# Redesigning a minibinder against a putative methyltransferase

The target, a putative methyltransferase from Pseudomonadota: MLDMPALKKFFHADTWRQSIDRFPLSGMALVDTVNQLQPRVVVDVGCGFNPFKGKIRNLVGIDIVNEHADIVCDLHDAPFKAESVDVALALGSINFGTEQHILDALAVVSRWLVPGGRLFMRGNPGQSVDPSVPIFPWSAQRVQDYGSRVGLALGGEVREETLIDAWDKPIRRLFWSYAKVGA

The starting design, a 70-residue minibinder: MEYQLSAERKRILYKLAKKYEVTADEFLRAQKAAEEFDKEHGKKISLEEFKKYVEKAIKAIIKEDEDADD

Here is the predicted structure of the unmutated complex.
């Protein structure tokens, strides 16, 4: 079971907060891509400081702890009906716990999406050095496999990019998108 | 600069949205209505008055959408 108290404590830590204030936000390239889809509503899962609010049109940010979110809650407790979301973002937020935790989170977002709706994701292919915050290591094979298991089709190639973290060190991240099956 | 409700008022909006199981679009519309009301009245309203307004707004939004689906 994912240890929600430990996860909340990690994201409240001053060290993490300082790193996010100085860390360039990956995924800002998505702003134009998402807006060009002309979505009626976009949900940013694990929005943190909610940096897309006001840039991506019609956005609702959710986060487990950050008061800058529009809704502070676990994604499993979000108040949305099925098939009501045009676009969802999960840029590093569906990346913790066991395989079952990942699949359960993906299933929740898949339920929200309209047929043909899009989910844009960033995943960490590494492993956590902190056992209280277990990062789940994404891979291209897992992207394909997990999507098919929850009714999400891969929307293109899984891209790997090297980003620069808050300490000016290179880090690897995977980027991909899904489309909700049934379009 | 985006207007932002206080943490307490965000929690009220969330609880009402969950009670009525709104769509994400309905949430966004309710949030805008809540923010406009809060901006206009701000410190002059109680949490109870805010809650009453937002609940009424959510019910109206849901009814509009139900009527449109028919």
């Amino acid at each position: 079971m994912l240890d929600m108290p430990a996860l909340k404590k990690f994201f409240h830590a001053d060290t993490w907060r300082q790193s996010i204030d100085r860390f360039p936000l990956s995924g800002m390239a998505l702003v134009d891509t998402v807006n060009q889809l002309q979505p009626r509503v976009v949900v940013d899962v694990g929005c943190g400081f909610n940096p897309f609010k006001g840039k991506i049109r019609n956005l609702v940010g959710i986060d487990i702890v950050n008061e800058h979110a529009d809704i502070v809650c676990d994604l499993h407790d979000a108040p949305f009906k099925a098939e009501s979301v045009d676009v969802a973002l999960a840029l590093g937020s569906i990346n913790f716990g066991t395989e079952q935790h990942i699949l359960d989170a993906l299933a929740v977002v898949s339920r929200w999406l309209v047929p043909g709706g899009r989910l844009f994701m960033r995943g960490n292919p590494g492993q956590s050095v902190d056992p209280s915050v277990p990062i789940f290591p994404w891979s291209a094979q897992r992207v394909q496999d997990y999507g098919s298991r929850v009714g999400l089709a891969l929307g293109g190639e899984v891209r790997e990019e090297t980003l620069i973290d808050a300490w000016d060190k290179p880090i690897r991240r995977l980027f991909w998108s899904y489309a909700k099956v049934g379009a | 600069m985006e207007y932002q409700l206080s943490a307490e008022r965000k929690r009220i909006l969330y609880k009402l949205a969950k009670k009525y199981e709104v769509t994400a679009d309905e949430f966004l519309r309710a949030q805008k209505a809540a923010e406009e009301f809060d901006k206009e009245h701000g410190k002059k309203i109680s949490l109870e008055e805010f809650k009453k307004y937002v609940e009424k707004a959510i019910k109206a939004i849901i009814k509009e959408d139900e009527d449109a689906d028919d």

The site on the target is a hydrophobic patch formed by strand residues, including Val41, Val60, Ile71 and Cys73, and by Pro79 and Phe80 in a neighboring loop. Around it runs a polar rim that includes Arg40, Lys53, Asn58, Glu67, Asp70, Asp77 and Lys81. The binder covers this surface mainly with its first two helices and the loop between them.

All structures and binding outcomes here come from a computational model of the interface, not from measurement. Each step changes the working design, the best so far, and is compared with it.

## 1. D25N

With D25N, in helix 2, predicted binding is essentially unchanged. The binder's Asp25 rests against target Val41. Asparagine keeps that contact and, since its amide can donate a hydrogen bond, adds one to the backbone of target Arg40. The extra bond brings no evident gain, and the starting design stays.

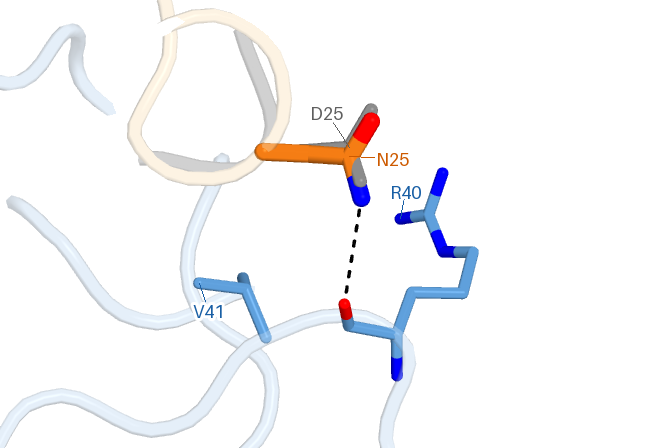
D25N beside target Arg40 and Val41, with the old side chain in gray, the new one in orange and target residues in blue. These views use one predicted model apiece and draw its polar contacts as dashes; a bond that most other predictions lack is treated as absent in the text.

## 2. A7L, T23M, F27L, L28I

A7L in helix 1, T23M in the connecting loop, and F27L and L28I in helix 2 come out far behind in the prediction. The variant cannot be placed reliably on the target, so only the old contacts offer clues. Binder Phe27 covers target Val60, Ile71 and Phe80, while Leu28 lies against target Asn58 and Val60. Losing the ring and moving the neighboring side chain's branch point could spoil that fit, though the other changes may contribute. All four are dropped.

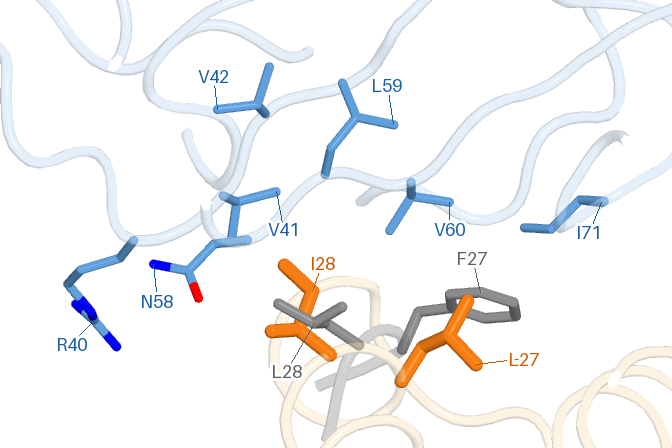
L28I and F27L among target residues including Val41, Asn58, Val60 and Ile71.

## 3. K18N, K32L

Combining K18N in helix 1 with K32L in helix 2 gives a poorer predicted binder. Binder Lys18 lays its long side chain along target Pro79 and hydrogen-bonds to the backbone of target Asp77; the shorter asparagine hardly reaches either. Binder Lys32 only grazes target Asn58, and leucine has no lasting contact. The lost reach at position 18 is the likelier cause, and neither change is kept.

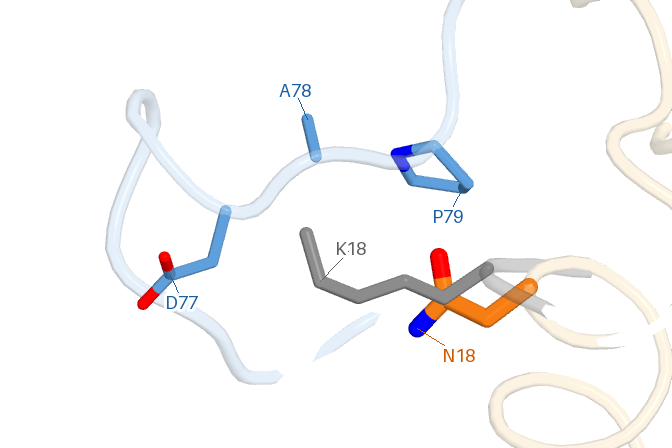
K18N near target Asp77, Ala78 and Pro79.

## 4. E2K, A17M, T23W, L28Q

Predicted binding is much weaker with E2K near the N terminus, A17M in helix 1, T23W in the loop and L28Q in helix 2. No dependable complex emerges. In the working design, Ala17 sits against target Pro79, and Thr23 against target Lys81 and Ser84, so both larger replacements may crowd the interface. Glutamine at 28 also brings a polar amide to the target's hydrophobic Val60. These possibilities cannot be separated, and the set is discarded.

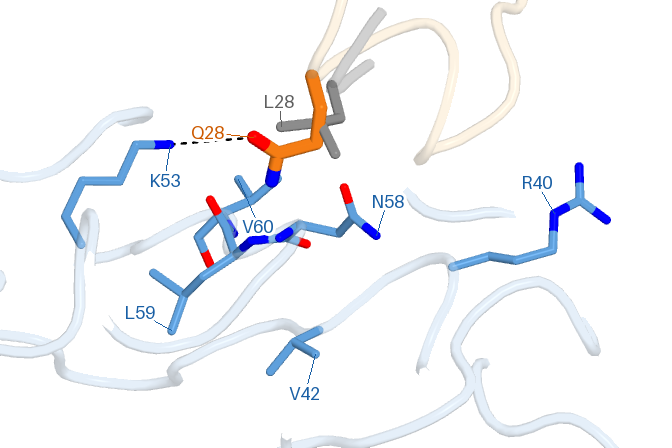
L28Q with target residues including Lys53, Asn58, Leu59 and Val60.

## 5. F27Y, E55K

F27Y in helix 2 and E55K in helix 3 are together predicted to improve binding. Tyrosine preserves the ring's contacts with target Val60, Ile71 and Phe80 and extends them to Pro79. Binder position 55 has no persistent contact with the target as either residue. Broader coverage of the patch is a plausible explanation, although an indirect effect of the charge reversal remains possible. Both changes enter the working design.

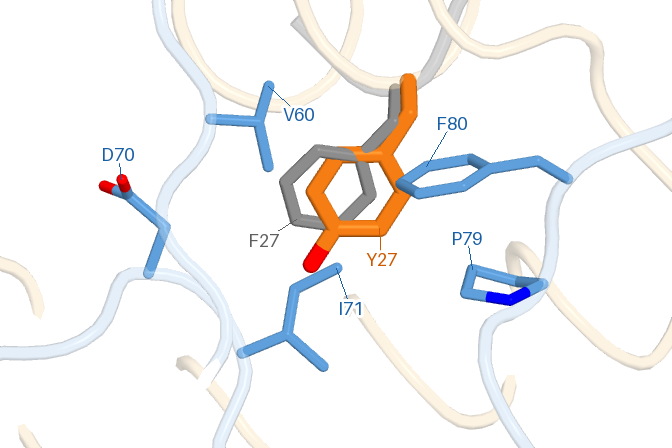
F27Y surrounded by target Val60, Asp70, Ile71, Pro79 and Phe80.

## 6. A17I, D25N

A17I in helix 1, paired with D25N in helix 2, leaves predicted binding greatly reduced. Despite being larger than alanine, Ile17 makes less contact with target Pro79, and the neighboring binder Lys18 loses its hydrogen bond to the target's Asp77 backbone. Binder Asn25 again bonds to target Arg40, and binder Ala7 settles against target Glu67, but these do not compensate. Since D25N alone was neutral, the suspect is the branched isoleucine, which may shift helix 1. The pair is dropped.

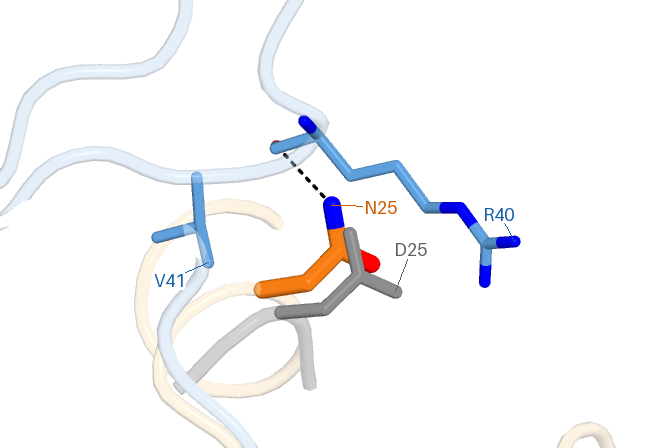
D25N next to target Arg40 and Val41.

## 7. Y27E

Y27E, in helix 2, makes a far poorer predicted binder, and the model finds no convincing way to dock it. Binder Tyr27 spans target Val60, Ile71, Pro79 and Phe80. Glutamate removes that broad ring surface and offers a carboxylate, which is costly to take out of water and set against nonpolar side chains. This single change points to position 27 as an anchor, and tyrosine stays.

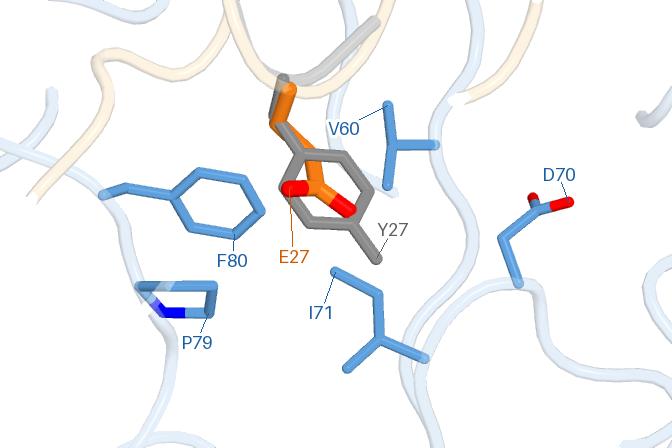
Y27E facing target Val60, Asp70, Ile71, Pro79 and Phe80.

## 8. Q31E

A turn further along helix 2, Q31E is predicted to impair binding severely. Binder Gln31 lies against target Asp70 and hydrogen-bonds to it. Glutamate has almost the same shape and gains a salt bridge with target Lys53, but it loses the hydrogen bond and puts a negative charge beside Asp70. That loss and the repulsion apparently outweigh the salt bridge, so glutamine remains.

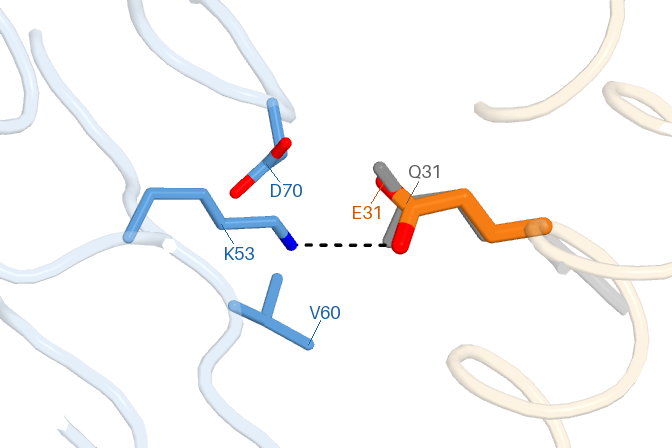
Q31E with target Lys53, Val60 and Asp70.

## 9. E21G

E21G, at the start of the connecting loop, comes out ahead in the prediction. The contacts do not explain why: binder Glu21 only brushes target Pro79 and Lys81, and glycine retains just a faint contact with Lys81. Glycine allows backbone angles that other residues disfavor, so it may ease the turn out of helix 1. Gly21 is carried forward.

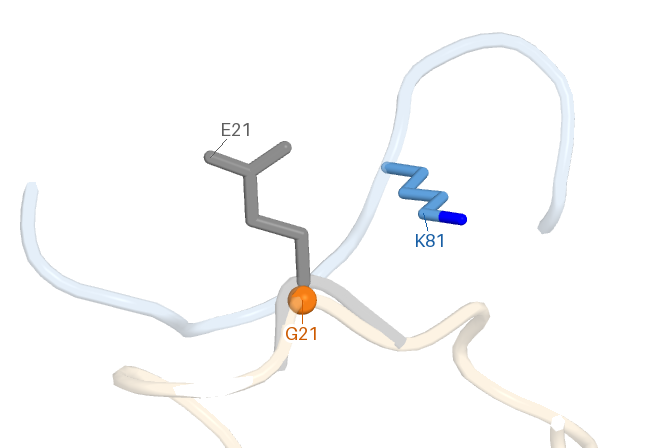
E21G beside target Lys81.

## 10. Y14K, G21Y, T23E, K32T

With Y14K in helix 1, G21Y and T23E in the loop, and K32T in helix 2, predicted binding is far weaker. The variant's position on the target is uncertain. Binder Tyr14 covers target Ile71, Cys73 and Pro79 while hydrogen-bonding to the Asp77 backbone, a combination that a flexible, charged lysine is unlikely to reproduce. The loop also loses its glycine and the threonine that meets target Lys81 and Ser84. No single change can be blamed, and none is kept.

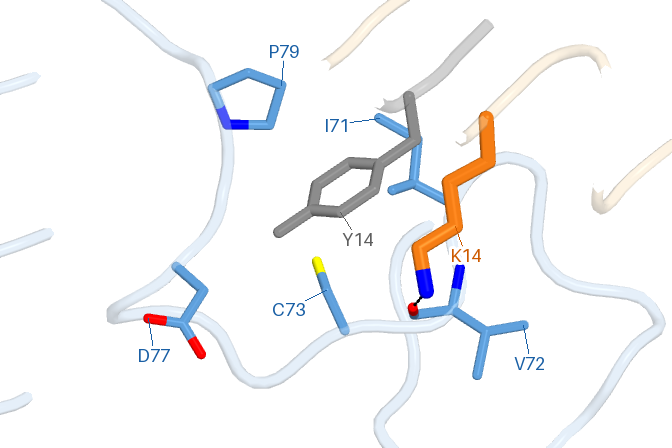
Y14K near target Ile71, Val72, Cys73, Asp77 and Pro79.

## 11. E40A

E40A, late in helix 2, leaves predicted binding about where it was. Neither glutamate nor alanine at this binder position holds a contact with the target, and both suit a helix, so there is little to gain or lose. The working design keeps Glu40.

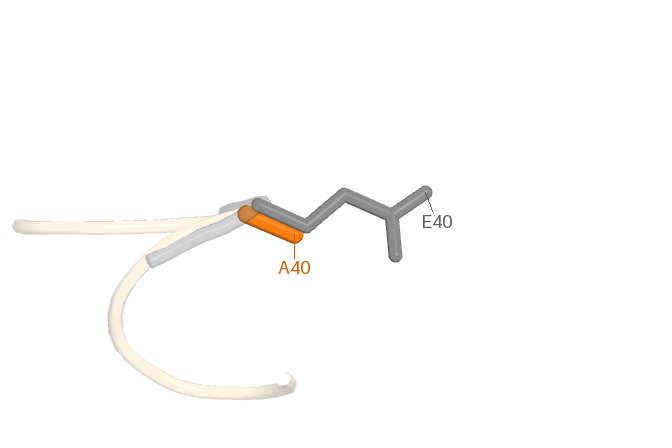
E40A, with no target residue close enough to be drawn.

## 12. A7P, D25N, K32R, K56E

Predicted binding is improved by A7P early in helix 1, D25N and K32R in helix 2, and K56E in helix 3. Binder Pro7, in the first turn of a helix where proline is usually tolerated, lies against target Glu67, which alanine scarcely reached. Asn25 bonds to the target's Arg40 backbone and rests on Val41. The longer Arg32 turns a glancing contact with target Asn58 into a hydrogen bond, while position 56 stays out of the interface. Several small gains around the rim may be adding up, though none can be credited alone. All four changes join the working design.

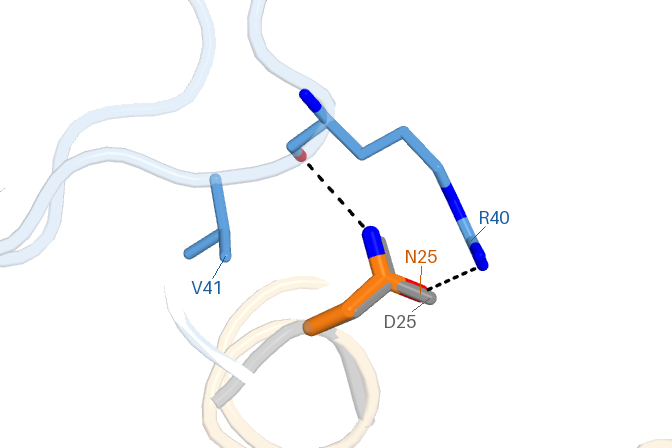
D25N alongside target Arg40 and Val41.

## 13. P7R, Y27F

P7R in helix 1 and Y27F in helix 2 come out roughly level in the prediction. Binder Arg7 keeps the contact with target Glu67 and adds a salt bridge to it. Phe27 holds on to target Ile71 and Phe80, trading Pro79 for Val60. Either both changes matter little or their effects cancel, but the tyrosine hydroxyl appears dispensable in this setting. Pro7 and Tyr27 stay.

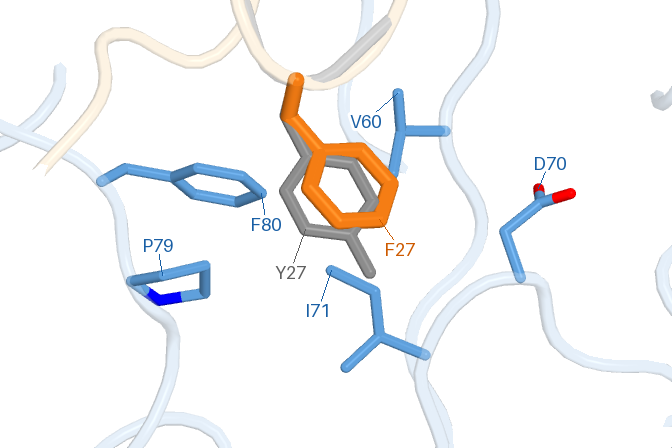
Y27F among target Val60, Asp70, Ile71, Pro79 and Phe80.

## 14. Y14W, T23I, L28E, R32I

Y14W in helix 1, T23I in the loop, and L28E and R32I in helix 2 yield a much poorer predicted binder. Its modelled placement is too uncertain to read new contacts from. Tryptophan lacks the hydroxyl of binder Tyr14 and may not fit between target Ile71, Cys73 and Pro79. Glu28 would bring a charge to target Val60, and the side chain of Ile32 cannot hydrogen-bond to target Asn58. Any of these could matter, and the set is dropped.

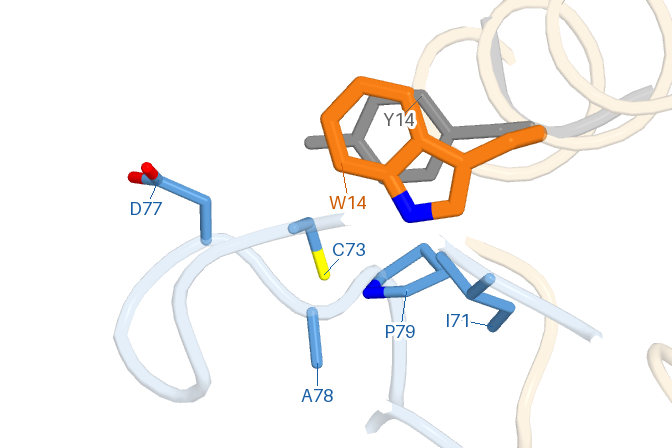
Y14W, with the variant laid onto the earlier design's pose, near target Ile71, Cys73, Asp77 and Pro79.

## 15. A24L, Q31A

A24L and Q31A, both in helix 2, fall far behind in the prediction, with no trustworthy binding arrangement. Binder Ala24 nestles against target Val41 and Phe80, where leucine may be too large despite its suitable chemistry. Alanine at 31 gives up the side-chain hydrogen bond to target Asp70. Either could be responsible, and neither is kept.

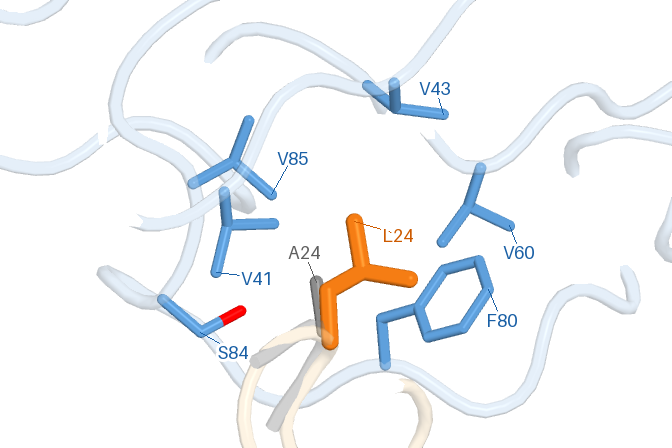
A24L amid target residues including Val41, Val43, Val60 and Phe80.

## 16. A17W, N25D

A17W in helix 1 with N25D in helix 2 greatly weakens predicted binding. Binder Trp17 reaches beyond target Pro79 to Ile71 and Phe80, but contacts elsewhere suffer. Asp25 loses the bond to target Arg40, binder Gln4 loses its bond to the target's His68 backbone, and binder Thr23 comes away from target Lys81. Earlier designs tolerated Asp25, so the likelier cause is the bulky indole wedging the binder out of position. Both changes are dropped.

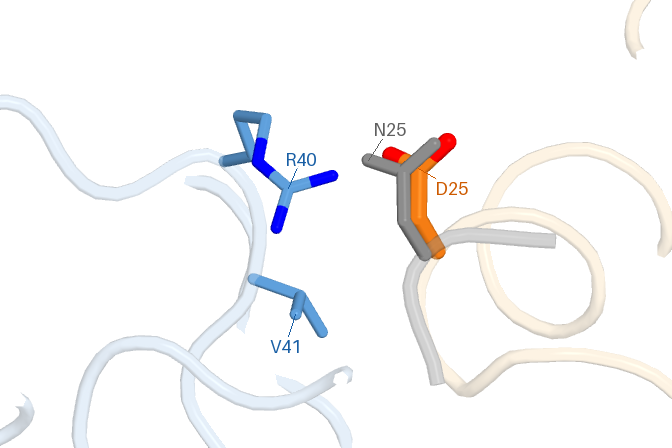
N25D by target Arg40 and Val41.

## The resulting design

The best design is the one from step 12, carrying A7P, E21G, D25N, F27Y, K32R, E55K and K56E. Its predicted binding is much stronger than that of the starting design, and its interface is modelled with confidence.

Its sequence: MEYQLSPERKRILYKLAKKYGVTANEYLRAQRAAEEFDKEHGKKISLEEFKKYVKEAIKAIIKEDEDADD

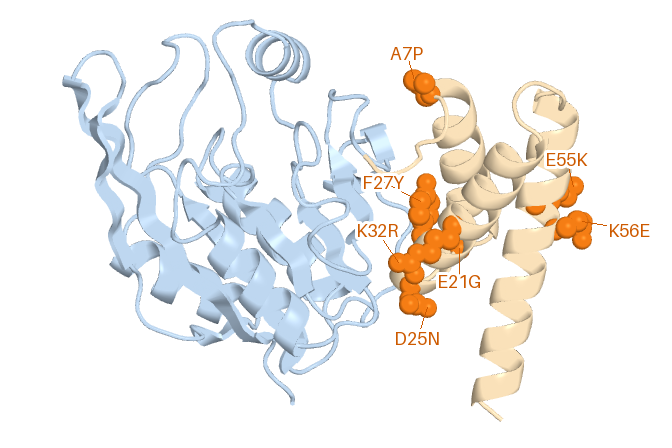
The whole final complex, with the target in pale blue, the binder in pale orange and side chains that differ from the start as orange spheres.

## What this target wants from a binder

The predictions favor an aromatic ring, tyrosine or phenylalanine, at binder position 27, over target Ile71 and Phe80. Tyr14 and Leu28 cover the rest of the patch and appear worth keeping, although they were only replaced alongside other changes. The same caveat applies to the small alanines at 17 and 24, where every enlargement accompanied a large predicted loss.

In the loop, the predictions favor glycine at 21, with Val22 pairing its backbone to target Lys81 and Thr23 lying against Lys81 and Ser84. At the rim, they favor a neutral hydrogen-bonding side chain at 31, facing target Asp70, and probably a long lysine at 18, reaching the target's Asp77 backbone. Binder Gln4 and Lys10 hold the target backbone from Glu67 to Ala69, while Pro7, Asn25 and Arg32 are favored as part of a group.

The changes to avoid, by these predictions, are a negative charge at 27 or 31 and, probably, extra bulk at 17 or 24 or a polar residue at 28. An added salt bridge or a larger hydrophobic side chain does not ensure stronger predicted binding when it disturbs the contacts already in place.